# Designing a minibinder for a putative Ada regulatory protein

Target sequence: MSDYYLTKKRWHAISTNDKAADGEFFYGVKSTKIFCYPSCKSRLPKKENIVIFQDTDDAISHGYRACKRCRSGGNALPDTEWVENIATYIDENFAKPLTLQIIAEDCHGSPYHLHRTFKRITKITPITYLDNIRIDYAKKQLLNTLESIEVIGKKAGFPNPSHFSTTFKRHTGLSPNRFRKGQQ

Starting minibinder: NLSPEERERQRRIARATRRLLERAADFDDPEVKALREIVEKFLKAGDLNDPEFTEALFALMGLVYSN

Every structure here is computed, and every binding outcome is inferred from those predictions rather than measured.

## Mutant 1

Consider E5Y/A16L/M61F in the binder. Is it predicted to raise, lower or preserve binding? It raises it, and this mutant becomes the parent sequence.

The binder shifts on the target. In its first helix, Tyr5 hydrogen-bonds to target Glu81, where Glu5 had no lasting partner, and Leu16 rests on target Ala87 and Thr88. In its third helix, Phe61 keeps methionine's contacts with target Thr122 and Tyr129 and adds Ala87, Phe118 and Ile124. A ring plausibly fills this largely hydrophobic patch better, though no swap can take sole credit.

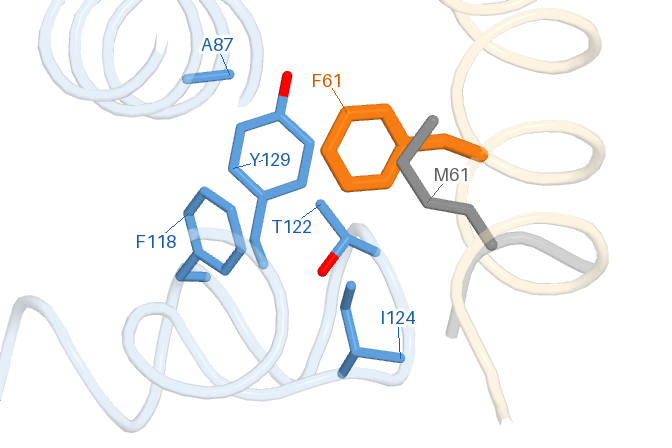
M61F beside target Ala87, Phe118, Thr122, Ile124 and Tyr129, with old side chains gray, new ones orange and target residues blue in the close-ups. Throughout, dashed lines are the polar contacts of just the one model drawn; the text follows the consensus of the predictions, so the two can differ.

## Mutant 2

Is L20A/D28S predicted to be the better binder? Yes, and both swaps carry forward.

Neither position, in the first helix and a loop respectively, touches the target consistently before or after. Elsewhere, binder Leu16 reaches target Glu84 and binder Gly62 forms a backbone hydrogen bond with target Thr122, while binder Phe61 loses target Phe118 and Ile124. Any benefit is probably indirect.

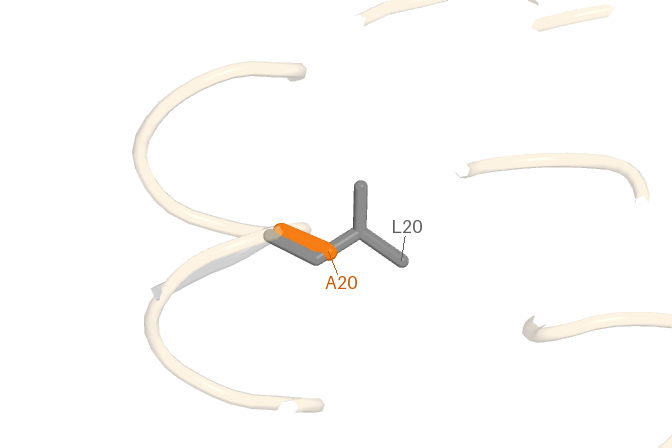
L20A, with the old binder overlaid on the new pose and no target residue close enough to draw.

## Mutant 3

Is I13S/L16M expected to bind more tightly than the parent sequence? No, less tightly, so it is dropped.

Binder Ser13 hydrogen-bonds to target Glu84, which isoleucine lay against. Binder Met16 keeps leucine's contact with target Glu84 but loses Ala87. The new hydrogen bond may not repay the lost nonpolar packing.

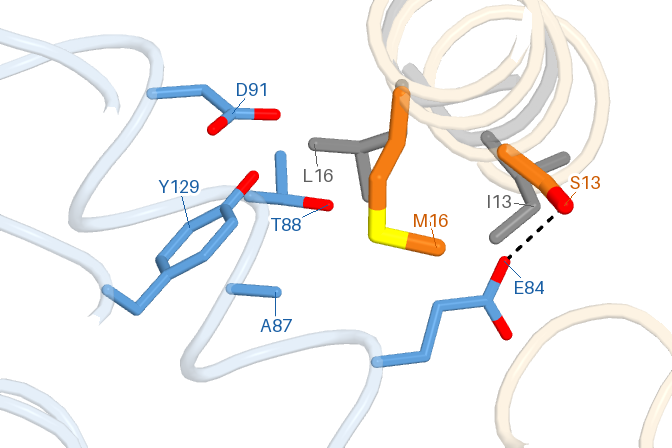
I13S and L16M near target Glu84, Ala87, Thr88, Asp91 and Tyr129.

## Mutant 4

Is E6M/R9H/Y65W a predicted upgrade? No, it is a large downgrade, and the parent sequence stays.

The mutant cannot be placed reliably on the target, so only the old contacts offer clues. Binder Glu6 had no regular partner, but Arg9 formed a salt bridge with target Glu84, which a short, mostly neutral histidine would struggle to keep. Binder Tyr65 nestled against target Ile124, Tyr129, Asn132 and Ile133, where tryptophan may fit poorly.

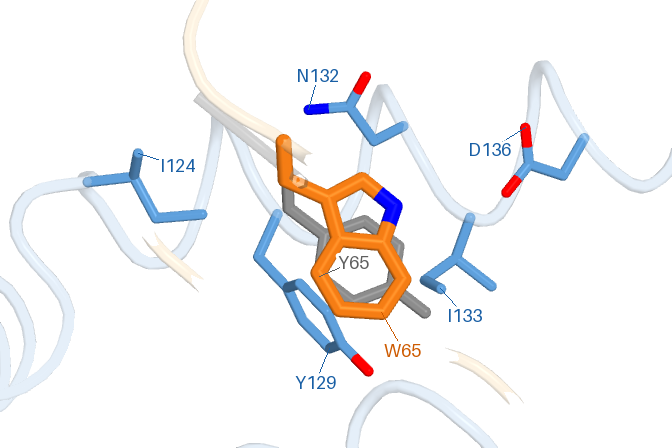
Y65W with target Ile124, Tyr129, Asn132, Ile133 and Asp136.

## Mutant 5

Consider I13L/L57F. Does predicted binding rise, fall or hold? It rises greatly, making this the new parent sequence.

Binder Leu13 leans on target Glu84 as isoleucine did, and position 57, in the third helix, stays clear of the target. Nearby, binder Phe58 regains target Thr80 and binder Phe61 regains target Phe118, while binder Glu22 loses its salt bridge to target Lys140. The swaps may seat the helices better, but the contacts do not explain so large a gain.

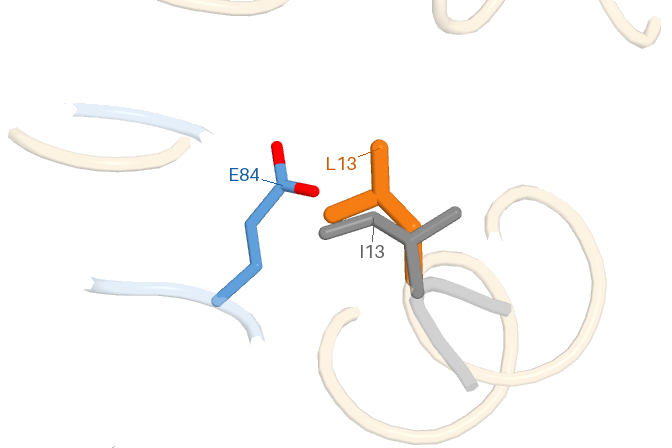
I13L next to target Glu84.

## Mutant 6

Does R9Q/R19F come out as the better binder in the predictions? No, it is far worse and is set aside.

Binder Arg9 formed salt bridges with target Glu81 and Glu84, whereas Gln9 hydrogen-bonds to target Asn85. Binder Arg19 paired with target Asp91 and lay along Ile133, whereas Phe19 only grazes Asp91. Removing positive charges from this acidic face is the likely cost.

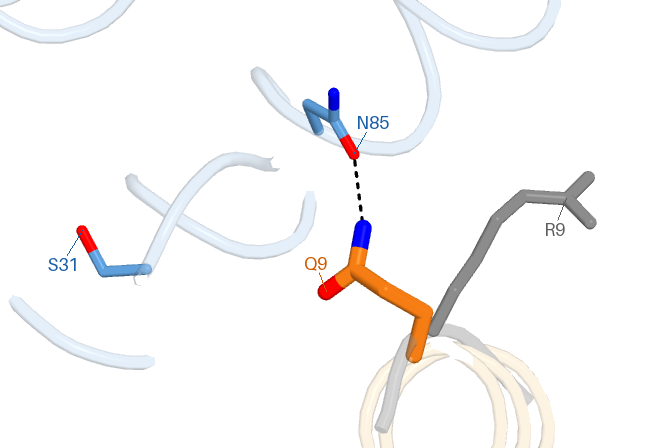
R9Q with target Ser31 and Asn85, the old binder overlaid on the new pose.

## Mutant 7

Should F58Y/F61M bind more tightly than the parent sequence? No, it is predicted to bind far less tightly and is not kept.

Binder Tyr58 retains phenylalanine's packing with target Val83, Ile121 and Thr122, and now hydrogen-bonds to the backbone of target Thr80. Binder Met61 gives up target Ala87, Phe118 and Ile124. Poorer filling at 61 and a hydroxyl in mostly nonpolar surroundings at 58 could both contribute.

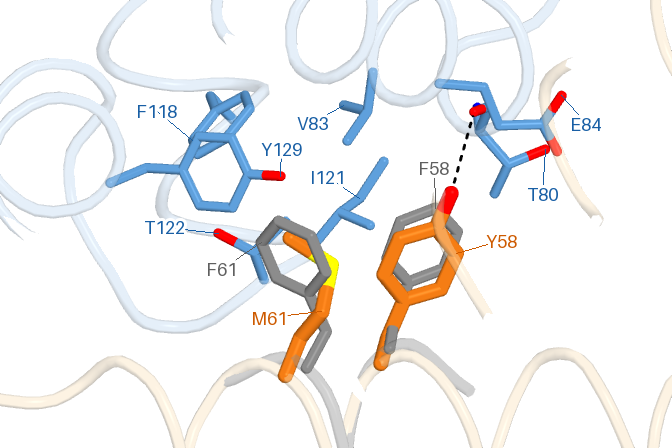
F58Y and F61M among target Thr80, Val83, Glu84, Phe118, Ile121, Thr122 and Tyr129.

## Mutant 8

Is L16I/Y65N/N67S a computed upgrade? No, it is a downgrade and goes no further.

Binder Ile16 trades target Glu84 for Thr88. Binder Asn65 keeps the backbone hydrogen bond to target Asn132 and touches Ile124 and Tyr129, but loses the ring's packing against Asn132 and Ile133, a plausible cost. The binder's last residue, 67, only brushes the target in either form.

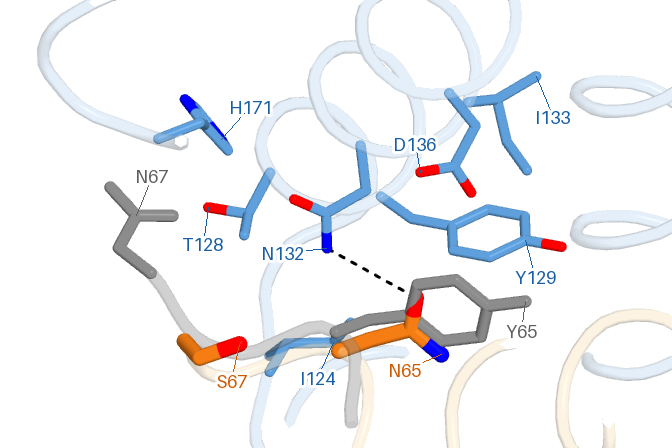
Y65N and N67S near target Ile124, Tyr129, Asn132, Ile133 and His171.

## Mutant 9

Consider L13I/F61Y. Is modelled binding raised, lowered or preserved? It is lowered sharply, and the parent sequence stands.

Binder Ile13 still meets target Glu84. Binder Tyr61 packs against and hydrogen-bonds to target Tyr129, but loses Ala87, Phe118, Thr122 and Ile124. The hydroxyl may keep the ring out of that patch, although undoing I13L could also matter.

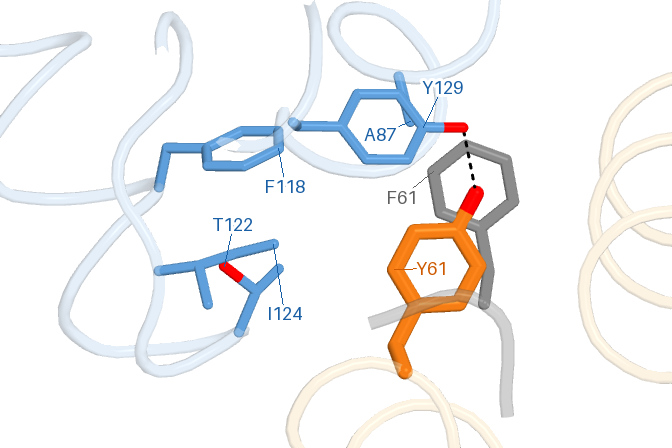
F61Y with target Ala87, Phe118, Thr122, Ile124 and Tyr129.

## Mutant 10

Is L13I/R19L/F61Y predicted to bind better than the parent sequence? No, far worse, so it is discarded.

Binder Ile13 and Tyr61 behave as in mutant 9. Binder Leu19 loses arginine's salt bridge to target Asp91 and its contact with Ile133, while binder Arg15 picks up Asp91. The other swaps already fare badly without R19L, so its own cost is unclear.

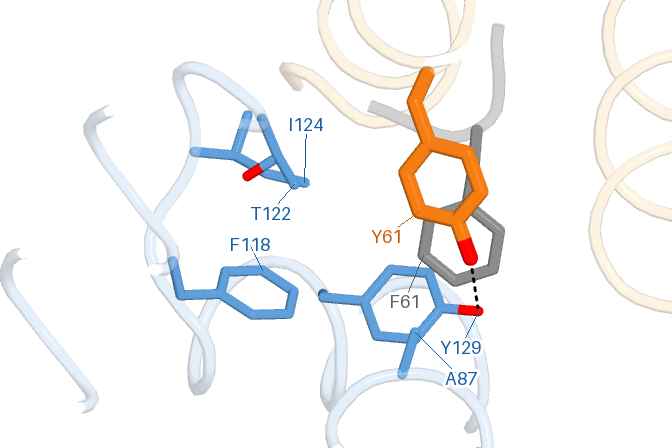
F61Y amid target Ala87, Phe118, Thr122, Ile124 and Tyr129.

## Mutant 11

Does L13N/G62L bind more tightly in the model? No, much less tightly, and neither swap is kept.

Binder Asn13 stays against target Glu84 and adds a hydrogen bond. In the third helix, Gly62 skimmed target Thr122 and Ile124, whereas Leu62 presses on target Lys123. Binder Thr54 and Phe58 lose target Thr80, and binder Phe61 loses target Ala87, suggesting that the added bulk displaces this helix.

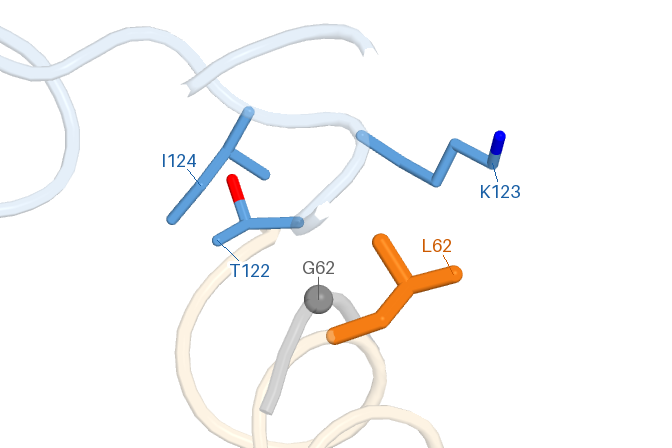
G62L beside target Thr122, Lys123 and Ile124.

## Mutant 12

Is L13Y/Y65P an upgrade in predicted binding? No, it is a steep downgrade, and the parent sequence remains.

No dependable bound arrangement emerges. Proline removes the binder ring that lay against target Tyr129, Asn132 and Ile133, and may distort the helix end that hydrogen-bonded to Asn132. Binder Tyr13 also puts more bulk where leucine met target Glu84.

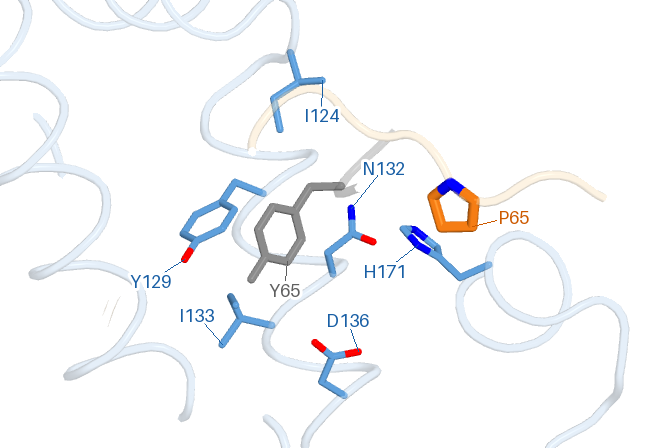
Y65P with target Ile124, Tyr129, Asn132, Ile133, Asp136 and His171, the mutant overlaid on the earlier design's pose.

## Mutant 13

Consider F58L/N67L. Is binding expected to strengthen, weaken or stay level? It weakens greatly, so the mutant is dropped.

Binder Leu58 keeps target Ile121 but loses Thr80, Val83 and Thr122, while binder position 67 remains peripheral. Leucine is hydrophobic but seems too small to span the surface that phenylalanine covered.

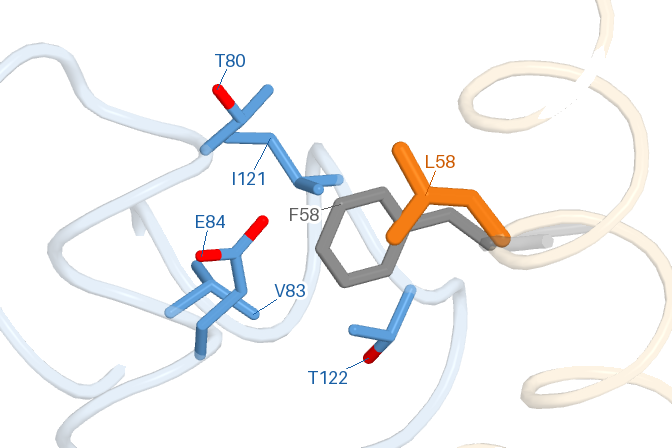
F58L facing target Thr80, Val83, Glu84, Ile121 and Thr122.

## Mutant 14

Is R12K/R23K the better binder by prediction? No, it is comparable, and the parent sequence is retained.

In the first helix, Lys12 still rests on target Thr88 but loses arginine's hydrogen bond to Asn85. Binder Lys23 preserves the hydrogen bond to target Asn132 and the salt bridge to Asp136, though it sits near the like-charged target Lys139. A long, positive side chain appears sufficient at both positions.

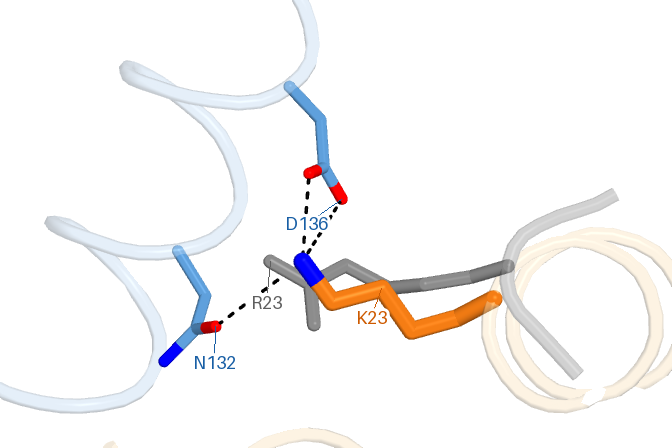
R23K with target Asn132 and Asp136.

## Mutant 15

Is R9L/G62N predicted to hold the target more tightly? No, far less tightly, and it is not carried forward.

Binder Leu9 loses the salt bridges to target Glu81 and Glu84 and makes only glancing contact with Asn85. Binder Asn62 pushes against target Thr122 and Lys123, where glycine needed little room. Lost charge and added bulk are both plausible causes.

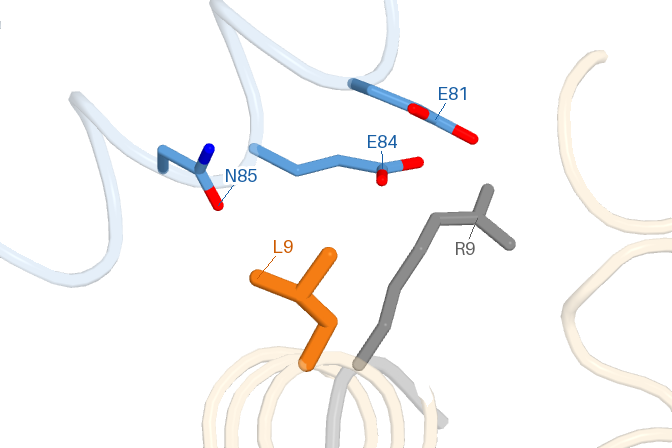
R9L near target Glu81, Glu84 and Asn85.

## Mutant 16

Is L13Y/F58R a modelled upgrade? No, it is a major downgrade, leaving the parent sequence unchanged.

Binder Tyr13 lies against target Glu84 as leucine did. Binder Arg58 keeps target Thr80 but abandons Val83, Ile121 and Thr122. A charged, flexible chain probably suits that largely nonpolar surface poorly.

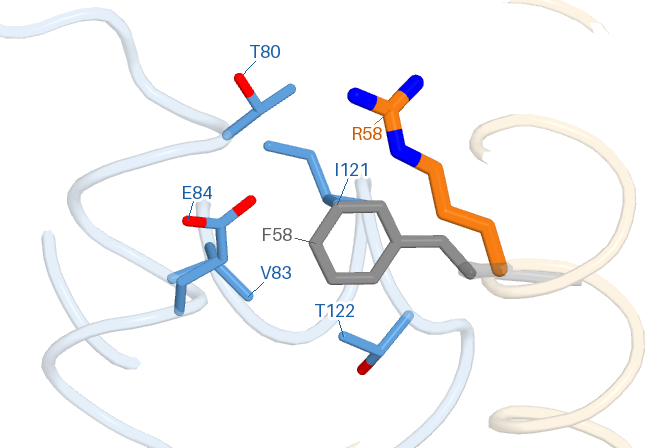
F58R with target Thr80, Val83, Glu84, Ile121 and Thr122.

## What this target wants

The best design is mutant 5, which carries E5Y/I13L/A16L/L20A/D28S/L57F/M61F. It has a confidently modelled interface and is predicted to bind far better than the start.

Final sequence: NLSPYERERQRRLARLTRRALERAADFSDPEVKALREIVEKFLKAGDLNDPEFTEAFFALFGLVYSN

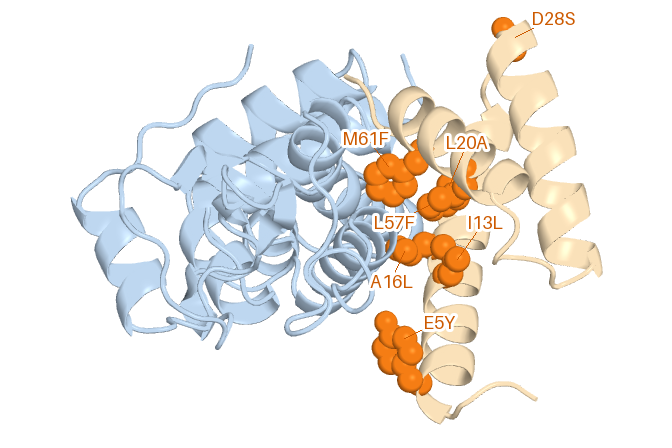
The final complex, with the target pale blue, the binder pale orange and side chains that differ from the start as orange spheres.

Because every mutant combines swaps, preferences at single positions are inferences. On the binder's third helix, the predictions favor Phe58 against target Val83, Ile121 and Thr122, Phe61 against target Ala87, Phe118, Ile124 and Tyr129, and Tyr65 against target Tyr129, Asn132 and Ile133. Binder Gly62 leaves room for a close approach.

On the first helix, they favor positive charges facing the target's acids: Arg9 at Glu81 and Glu84, Arg19 at Asp91, and arginine or lysine at 23 for Asp136. Binder position 12 also tolerates lysine, and leucines at 13 and 16 supply packing around target Glu84 and Ala87.

The predictions argue against neutralizing binder Arg9 or Arg19, enlarging Gly62, replacing Tyr65, or exchanging Phe58 or Phe61 for smaller or more polar side chains, even ones that offer a new hydrogen bond.